Engineer: The surface this nanobody covers is a mostly helical face of a DUF1828 domain-containing protein from Clostridiales bacterium 43-6.

The target sequence is: MDMRISKINNDDGSIELYFEGIGHWDDCELIINILVNENQCLVINENDMITDKDVFMKFKDIEFLLRHDYMLGNFLYTTNKSDFSTLEYLANNVIESIKVKFDNIQK

The starting nanobody is: QVQLQESGGGLVQAGGSLRLSCAASGSVSDSFRVTWYRQAPGKQREWVATMDERGKIKYASSVEGRFTLSRDNAKNTVYLQMNSLKPEDTAVYYCNLYFIGFDYWGQGTQVTVSS

Co-folded model of the target and the binder:
Amino acid sequence: MDMRISKINNDDGSIELYFEGIGHWDDCELIINILVNENQCLVINENDMITDKDVFMKFKDIEFLLRHDYMLGNFLYTTNKSDFSTLEYLANNVIESIKVKFDNIQK
Amino acid sequence: QVQLQESGGGLVQAGGSLRLSCAASGSVSDSFRVTWYRQAPGKQREWVATMDERGKIKYASSVEGRFTLSRDNAKNTVYLQMNSLKPEDTAVYYCNLYFIGFDYWGQGTQVTVSS
């Protein structure tokens, strides 16, 4: 399983962190579960659309978006570059948690 | 590897109750999406109920109000409580667990509801 985080810096100052290998719609709920239950995040609001899903989240004083895009997959989004290292920490924690869970299944 | 063990099926009178269990090996119960299906002889498999990774539960309209999903994380087991059973509920009941693109199935447990 080739799971990793890919970073994109947009010209408007926003940042996207993609969950490579876990980009399916069905995987979004697992990502939310790990952020909330293992990483002290809170869900502020959710918008489910036909092809996309927006989950507005909070970690301490930092607000960010978890988005599912039917073409691009699952990713974290923020307009604040000062929050980037924290979001990267959270994203890598999710990947590591899934890898551990996957290893437990394979044993 | 995850192994599934379904149990709790049997013969019961209409109006009675049964509790089905789906036990998974390993520590994966919180991370799995759990779905119950059923299949009567000569019919297509029918979706019954799903519990997602966040604990949100949905039921097929034919069973809503009569069936209840629950989870015991300490036992790594999901339960389907079936009340007010009808002859139409007669089927083999299958448990499915989903995790990041992988589906795991049990062998099924027979539920027979007599008049």
């Amino acid at each position: 399983m080739d799971m990793r985080i890919s970073k994109i810096n947009n010209d408007d100052g926003s940042i996207e962190l993609y969950f490579e290998g876990i980009g399916h719609w069905d995987d979004c709920e697992l990502i939310i579960n790990i952020l909330v239950n293992e990483n002290q995040c809170l869900v502020i609001n959710e918008n489910d659309m036909i092809t996309d899903k927006d989950v507005f989240m909070k970690f301490k004083d930092i607000e960010f978006l978890l988005r599912h895009d039917y073409m691009l997959g699952n990713f974290l989004y923020t307009t604040n570059k000062s929050d980037f290292s924290t979001l990267e920490y959270l994203a890598n924690n999710v990947i590591e948690s899934i890898k551990v869970k996957f290893d437990n299944i394979q044993k | 590897q995850v192994q599934l063990q379904e149990s709790g099926g049997g013969l019961v009178q209409a109006g009675g109750s049964l509790r089905l269990s789906c036990a998974a090996s390993g520590s994966v119960s919180d991370s799995f999406r759990v779905t119950w299906y059923r299949q009567a002889p000569g019919k297509q498999r029918e979706w019954v109920a799903t519990m997602d990774e966040r604990g949100k539960i949905k039921y097929a309209s034919s069973v809503e109000g009569r069936f209840t999903l629950s989870r015991d994380n300490a036992k790594n087991t999901v339960y389907l409580q079936m009340n007010s059973l009808k002859p139409e509920d007669t089927a083999v009941y299958y448990c499915n667990l989903y995790f990041i693109g992988f589906d795991y199935w049990g062998q099924g447990t027979q539920v027979t509801v007599s008049s």

What does that face offer?

Analyst: An acidic patch, with Asp26, Asp27 and Glu29, lies beside a hydrophobic one formed by Leu30, Ile98, Phe102, Ile105 and the loop residues Met1 and Ile22. Numbering is sequential along each chain, not an antibody scheme. All structures and outcomes here are computed, with each effect coming from a comparison of predicted interfaces rather than a measurement.

Engineer: What happens with phenylalanine 99 to isoleucine and isoleucine 100 to tryptophan, in the binder's CDR3?

Analyst: Predicted binding is much weaker. In the parent sequence, Phe99 lies against the target's Leu30, Ile98, Lys101, Phe102 and Ile105, while Ile100 meets Met1, Ile22, Ile98 and Phe102. The mutant cannot be placed reliably. Shrinking one side chain and enlarging its neighbor may spoil the fit, but their effects are inseparable here.

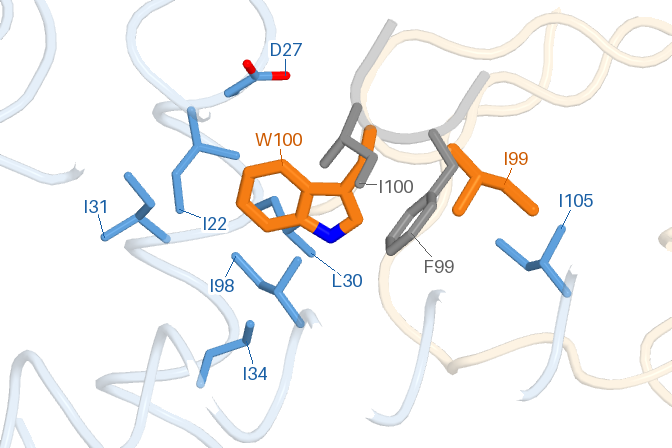
Phenylalanine 99 to isoleucine and isoleucine 100 to tryptophan, overlaid on the parent's pose near target Ile22, Leu30 and Ile98, with old side chains gray, new ones orange and target residues blue. Only one of the repeated predictions is pictured each time, with dashes for its possible hydrogen bonds; the text follows the consensus of the predictions, so the two can differ.

Engineer: And isoleucine 100 to leucine on its own?

Analyst: It comes out behind in the prediction, with no dependable binding arrangement. Leucine is just as large and hydrophobic but branches farther from the backbone, so the patch around the target's Ile22, Ile98 and Phe102 seems sensitive to shape.

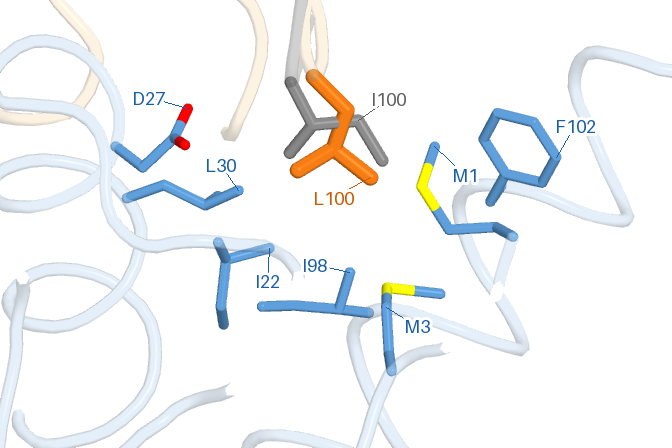
Isoleucine 100 to leucine, with target Met1, Ile22, Ile98 and Phe102.

Engineer: What about tyrosine 98 to phenylalanine, also in CDR3?

Analyst: That is predicted to be damaging. The binder's Tyr98 rests on the target's Asp26 and hydrogen-bonds to Asp27. Phenylalanine keeps the ring but lacks the hydroxyl, which probably costs that bond, although the mutant's position is too uncertain to confirm it.

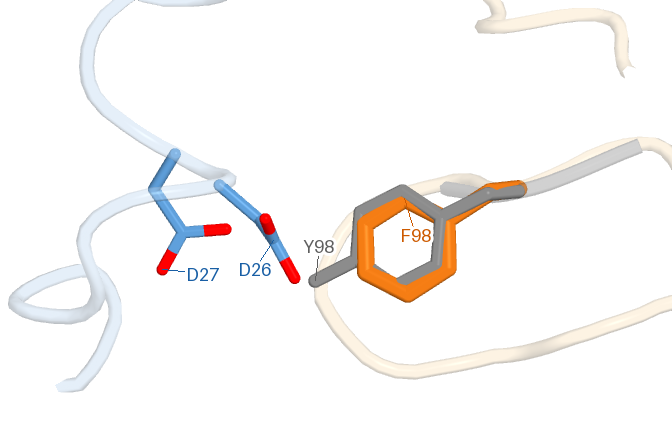
Tyrosine 98 to phenylalanine, beside target Asp26 and Asp27.

Engineer: How does glycine 101 to tyrosine fare in the same loop?

Analyst: It is expected to reduce affinity. The binder's Gly101 only grazes the target's Asp27, and the mutant has no trustworthy placement. A ring may not fit there, or the loop may need backbone angles that glycine adopts easily.

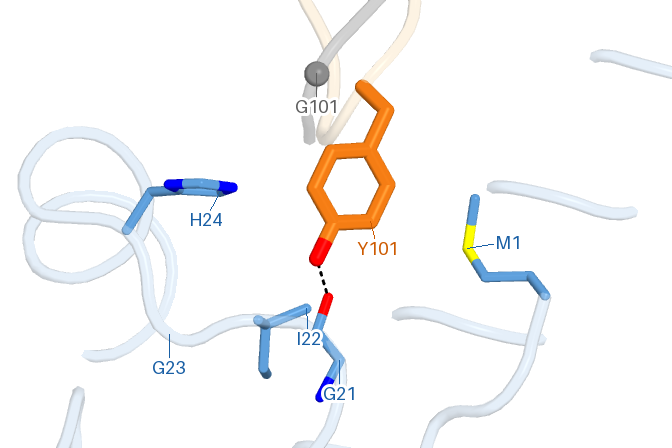
Glycine 101 to tyrosine, near target Ile22, Gly23 and His24.

Engineer: Suppose CDR2 takes arginine 54 to lysine, while CDR3 takes phenylalanine 102 to proline and tyrosine 104 to isoleucine.

Analyst: That mutant falls far behind in the prediction. The binder's Arg54 forms salt bridges with the target's Glu29 and Glu46, its Phe102 contacts the target's Met1 and Phe102, and its Tyr104 leans on Ile105. No convincing complex emerges. Lysine's shorter reach, the lost rings or proline's rigidity could each contribute.

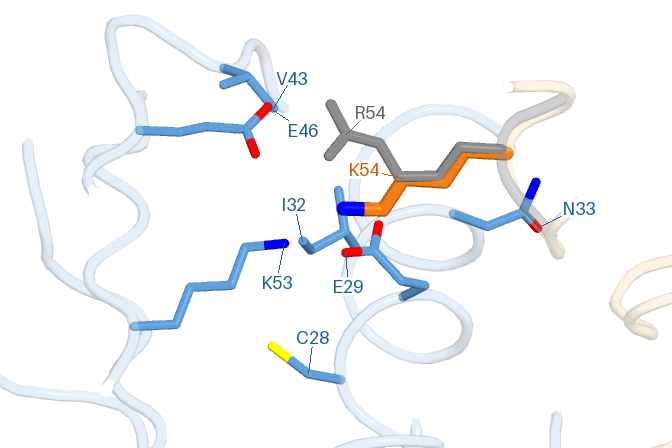
Arginine 54 to lysine, superimposed on the parent's pose, with target Glu29, Ile32 and Glu46.

Engineer: What about aspartate 52 to lysine in CDR2, with phenylalanine 99 to tryptophan and phenylalanine 102 to isoleucine?

Analyst: The set is predicted to be very damaging. The binder's Asp52 sits near the target's Glu29, so lysine could in principle relieve repulsion. However, both phenylalanines facing the hydrophobic patch change too, and the mutant's docking is unresolved, so the charge reversal cannot be judged separately.

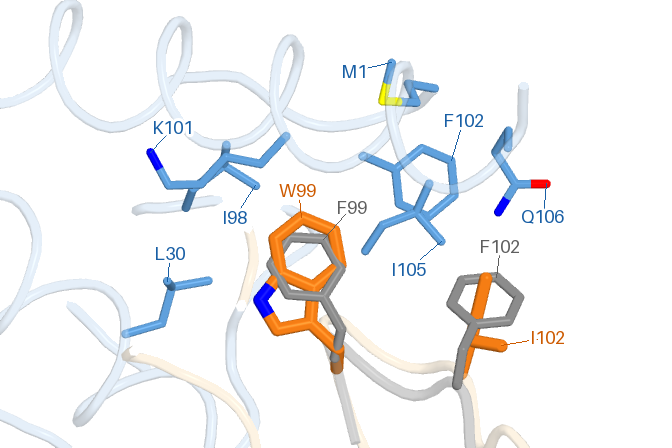
Phenylalanine 99 to tryptophan and phenylalanine 102 to isoleucine, with target Met1, Leu30, Phe102 and Ile105.

Engineer: And arginine 33 to lysine in CDR1, paired with phenylalanine 102 to tyrosine?

Analyst: This pair comes out ahead in the prediction and becomes the parent sequence. Lys33 still touches the target's Asp26, but without arginine's salt bridge or its hydrogen bond to the backbone. Tyr102 keeps contact with the target's Phe102 and loses Met1. Hydrogen bonds from the binder's Gln1 to Lys107 and its Glu53 to Asn33 also disappear. These contacts do not explain the gain.

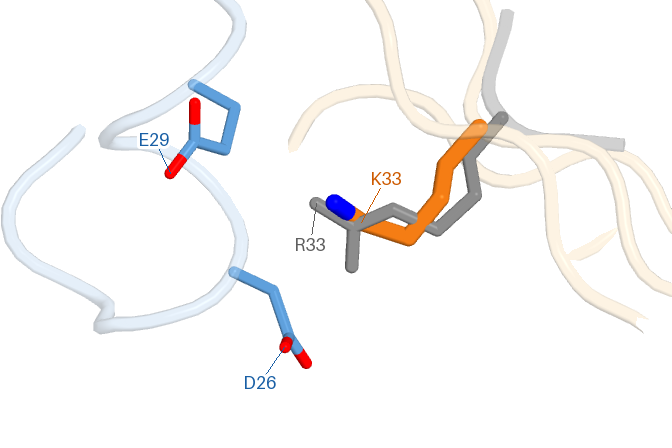
Arginine 33 to lysine, near target Asp26 and Glu29.

Engineer: What does glutamate 53 to isoleucine do in CDR2?

Analyst: It is expected to enhance affinity, and it is carried forward. Glu53 lay against the target's Glu29 and Leu30. Ile53 keeps those contacts, adds Asp26 and restores the backbone hydrogen bond to Asn33, while the binder's Lys33 gains a salt bridge with Asp26. Removing a negative charge beside an acidic patch plausibly helps, as does offering Leu30 a hydrophobic partner.

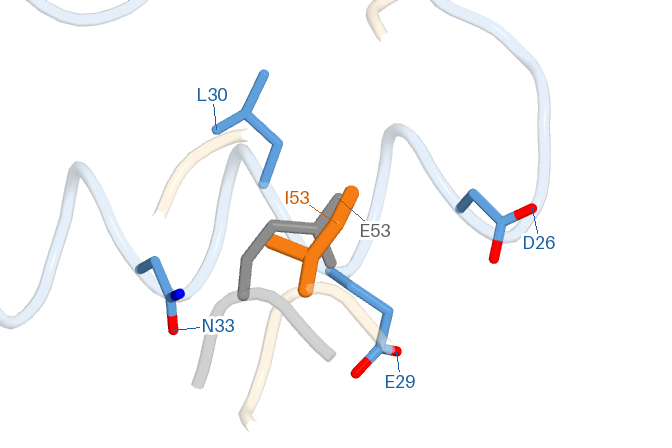
Glutamate 53 to isoleucine, among target Asp26, Glu29, Leu30 and Asn33.

Engineer: How about serine 31 to aspartate and valine 34 to isoleucine in CDR1, with aspartate 52 to serine?

Analyst: Predicted binding is stronger, so all three enter the parent sequence. Where Ser31 only brushed the target's Leu30 and Lys101, Asp31 sits against both and forms a salt bridge with Lys101. Ser52 replaces repulsion from Glu29 with a hydrogen bond, and the binder's Arg54 adds a backbone hydrogen bond to Glu29, though its Val28 leaves Lys101. Position 34 has no lasting target contact either way. Better charge matching is a likely reason, but no single mutation can take the credit.

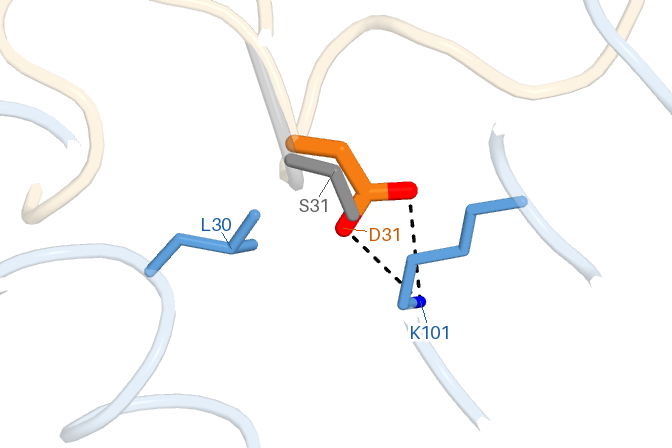
Serine 31 to aspartate, with target Leu30 and Lys101.

Engineer: What follows from serine 52 to methionine, arginine 54 to methionine and tyrosine 102 to tryptophan?

Analyst: They are expected to reduce affinity sharply. Met52 gives up the hydrogen bond to the target's Glu29 and scarcely reaches Asp26. Met54 touches Ile32 and Asn33 but cannot form salt bridges with Glu29 and Glu46. The binder's Ile53 also loses its Asp26 contact and its bond to Asn33. Trp102 meets the target's Met1 and Phe102, as Tyr102 does in the current parent, so suspicion falls mainly on the CDR2 mutations.

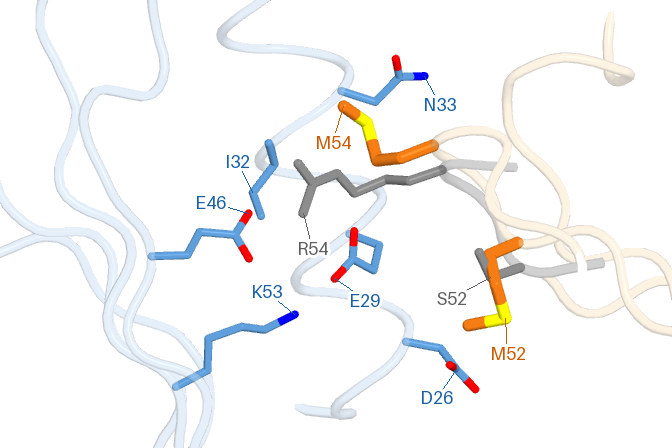
Arginine 54 to methionine and serine 52 to methionine, with target Asp26, Glu29, Ile32 and Glu46.

Engineer: And phenylalanine 32 to proline, in CDR1?

Analyst: It is predicted to be highly damaging. The binder's Phe32 rests against the target's Ile105, whereas proline makes no persistent contact. The binder's Ser27 picks up Asn104, but Arg54 loses its backbone bond to Glu29. Proline may therefore distort the loop as well as removing a hydrophobic contact.

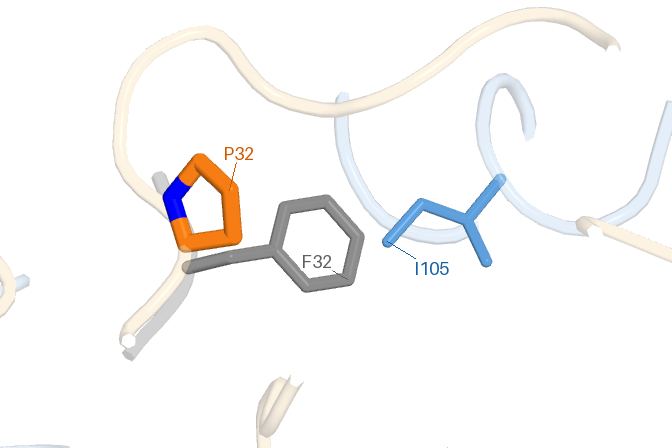
Phenylalanine 32 to proline, beside target Ile105.

Engineer: What about valine 28 to isoleucine in CDR1, with tyrosine 98 to arginine and isoleucine 100 to leucine?

Analyst: The mutant comes out behind in the prediction. Tyr98 lies against the target's His24 and Asp26 and hydrogen-bonds to Asp27, but Arg98 hardly meets Asp26 despite its complementary charge. Leu100 retains Ile22, Ile98 and Phe102 but misses Met1. Position 28 stays off the target, and the binder's Gln1 regains its bond to Lys107. The result agrees with the earlier single mutations at 98 and 100.

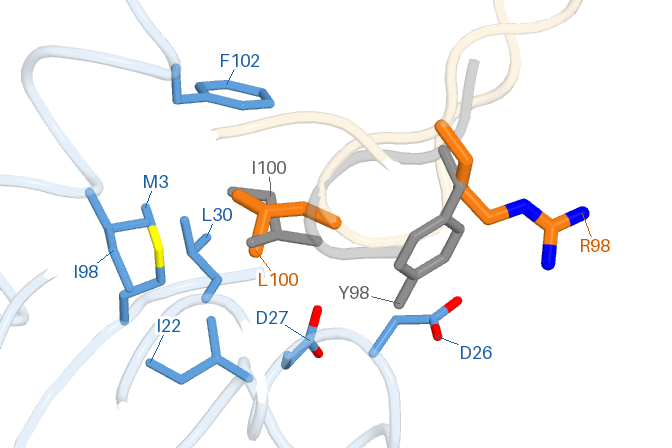
Tyrosine 98 to arginine and isoleucine 100 to leucine, with target Ile22, Asp26, Asp27 and Phe102.

Engineer: How does arginine 54 to asparagine do alone?

Analyst: Predicted binding is far weaker. Short, neutral Asn54 only skims the target's Glu29, losing both the Glu29 and Glu46 salt bridges and the contact with Ile32. The binder's Ser52 loses its hydrogen bond too. Arginine's reach and charge appear to matter more than its unfavorable closeness to the target's Lys53.

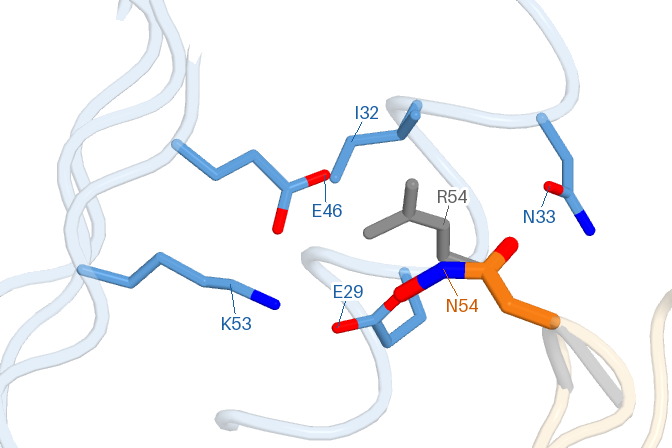
Arginine 54 to asparagine, with target Glu29, Ile32, Glu46 and Lys53.

Engineer: And phenylalanine 99 to methionine?

Analyst: That lands well behind in the prediction. Phe99 spans the target's Leu30, Lys101, Phe102 and Ile105, while Met99 keeps only Ile105. The binder's Phe32 also slips off Ile105, and Ile53 loses its bond to Asn33. A flexible hydrophobic chain seems a poor substitute for a flat ring that supports the surrounding interface.

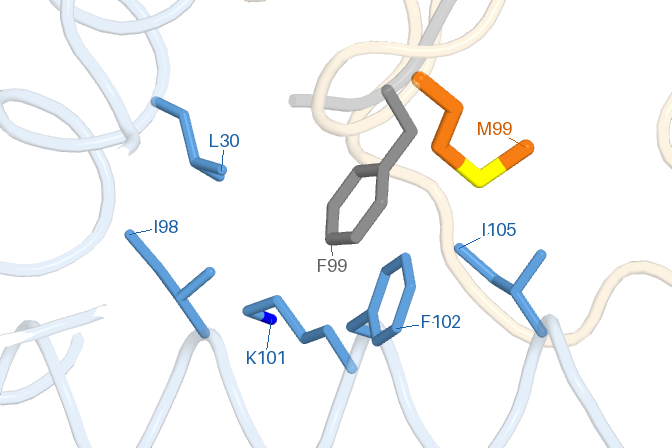
Phenylalanine 99 to methionine, with target Leu30, Lys101, Phe102 and Ile105.

Engineer: What if phenylalanine 32 to leucine, arginine 54 to tyrosine and phenylalanine 99 to tryptophan come together?

Analyst: The expected loss of affinity is large, and the mutant finds no credible position on the target. Both rings that touch the target's Ile105 are replaced, and the charge pairing with Glu29 and Glu46 is removed. Any of these could be responsible.

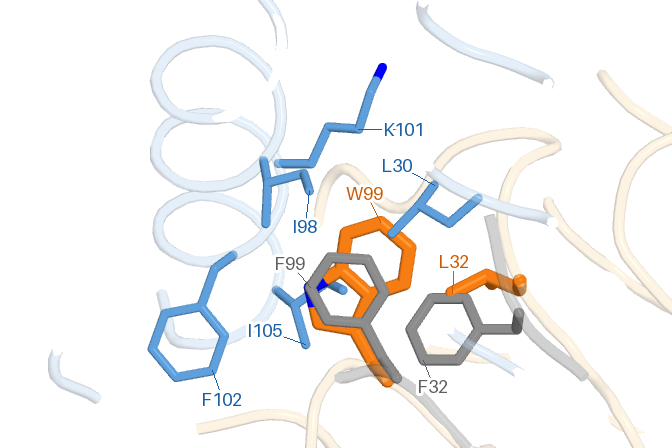
Phenylalanine 99 to tryptophan and phenylalanine 32 to leucine, near target Leu30, Phe102 and Ile105.

Engineer: What about serine 52 to alanine?

Analyst: It is predicted to be advantageous and is kept. Alanine loses serine's hydrogen bond to the target's Glu29 and has no regular target contact. Backbone bonds from the binder's Ile53 to Asn33 and Arg54 to Glu29 also go. In exchange, its Asp30 hydrogen-bonds to Asn33 and its Val2 meets Gln106. The gain may come from a small shift in how the binder sits.

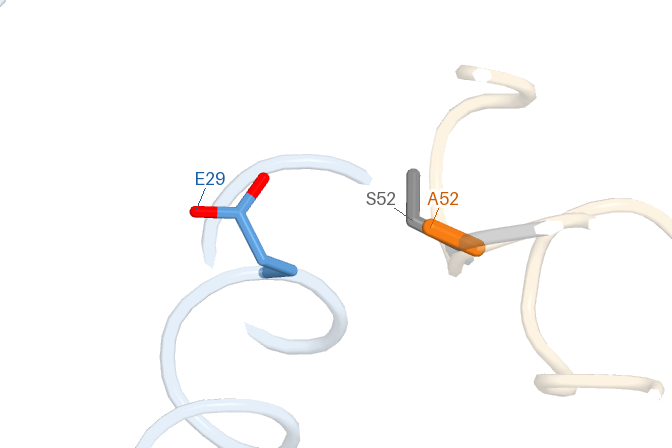
Serine 52 to alanine, beside target Glu29.

Engineer: Which design is best overall?

Analyst: That alanine mutant, which has a confidently modelled interface and is far ahead of the start in the prediction. It carries Asp31, Lys33, Ile34, Ala52, Ile53 and Tyr102.

Its sequence is: QVQLQESGGGLVQAGGSLRLSCAASGSVSDDFKITWYRQAPGKQREWVATMAIRGKIKYASSVEGRFTLSRDNAKNTVYLQMNSLKPEDTAVYYCNLYFIGYDYWGQGTQVTVSS

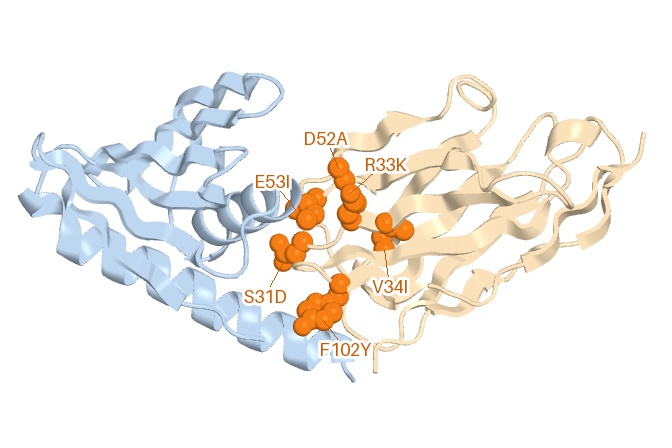
The whole final complex, with the target pale blue, the binder pale orange and side chains that differ from the start as orange spheres.

Engineer: So what does this target want from a binder?

Analyst: The predictions favor closely fitted hydrophobic side chains on one patch and matched charges beside it. The binder's Phe99 and Ile100 cover the target's Leu30, Ile98, Phe102, Met1 and Ile22, supported by Phe32 against Ile105 and an aromatic ring at binder position 102. On the acidic side, they favor Arg54 reaching the target's Glu29 and Glu46, and Tyr98 hydrogen-bonding to Asp27. The binder's Lys33 pairs with Asp26 and its Asp31 with Lys101, though neither was tested alone. Binder position 52 does best small and uncharged, and 53 hydrophobic.

They disfavor acidic residues at binder positions 52 and 53, proline at 32, a bulky ring in place of Gly101 and a short, neutral side chain at 54. Even conservative replacements at 98, 99 and 100 are predicted to weaken binding.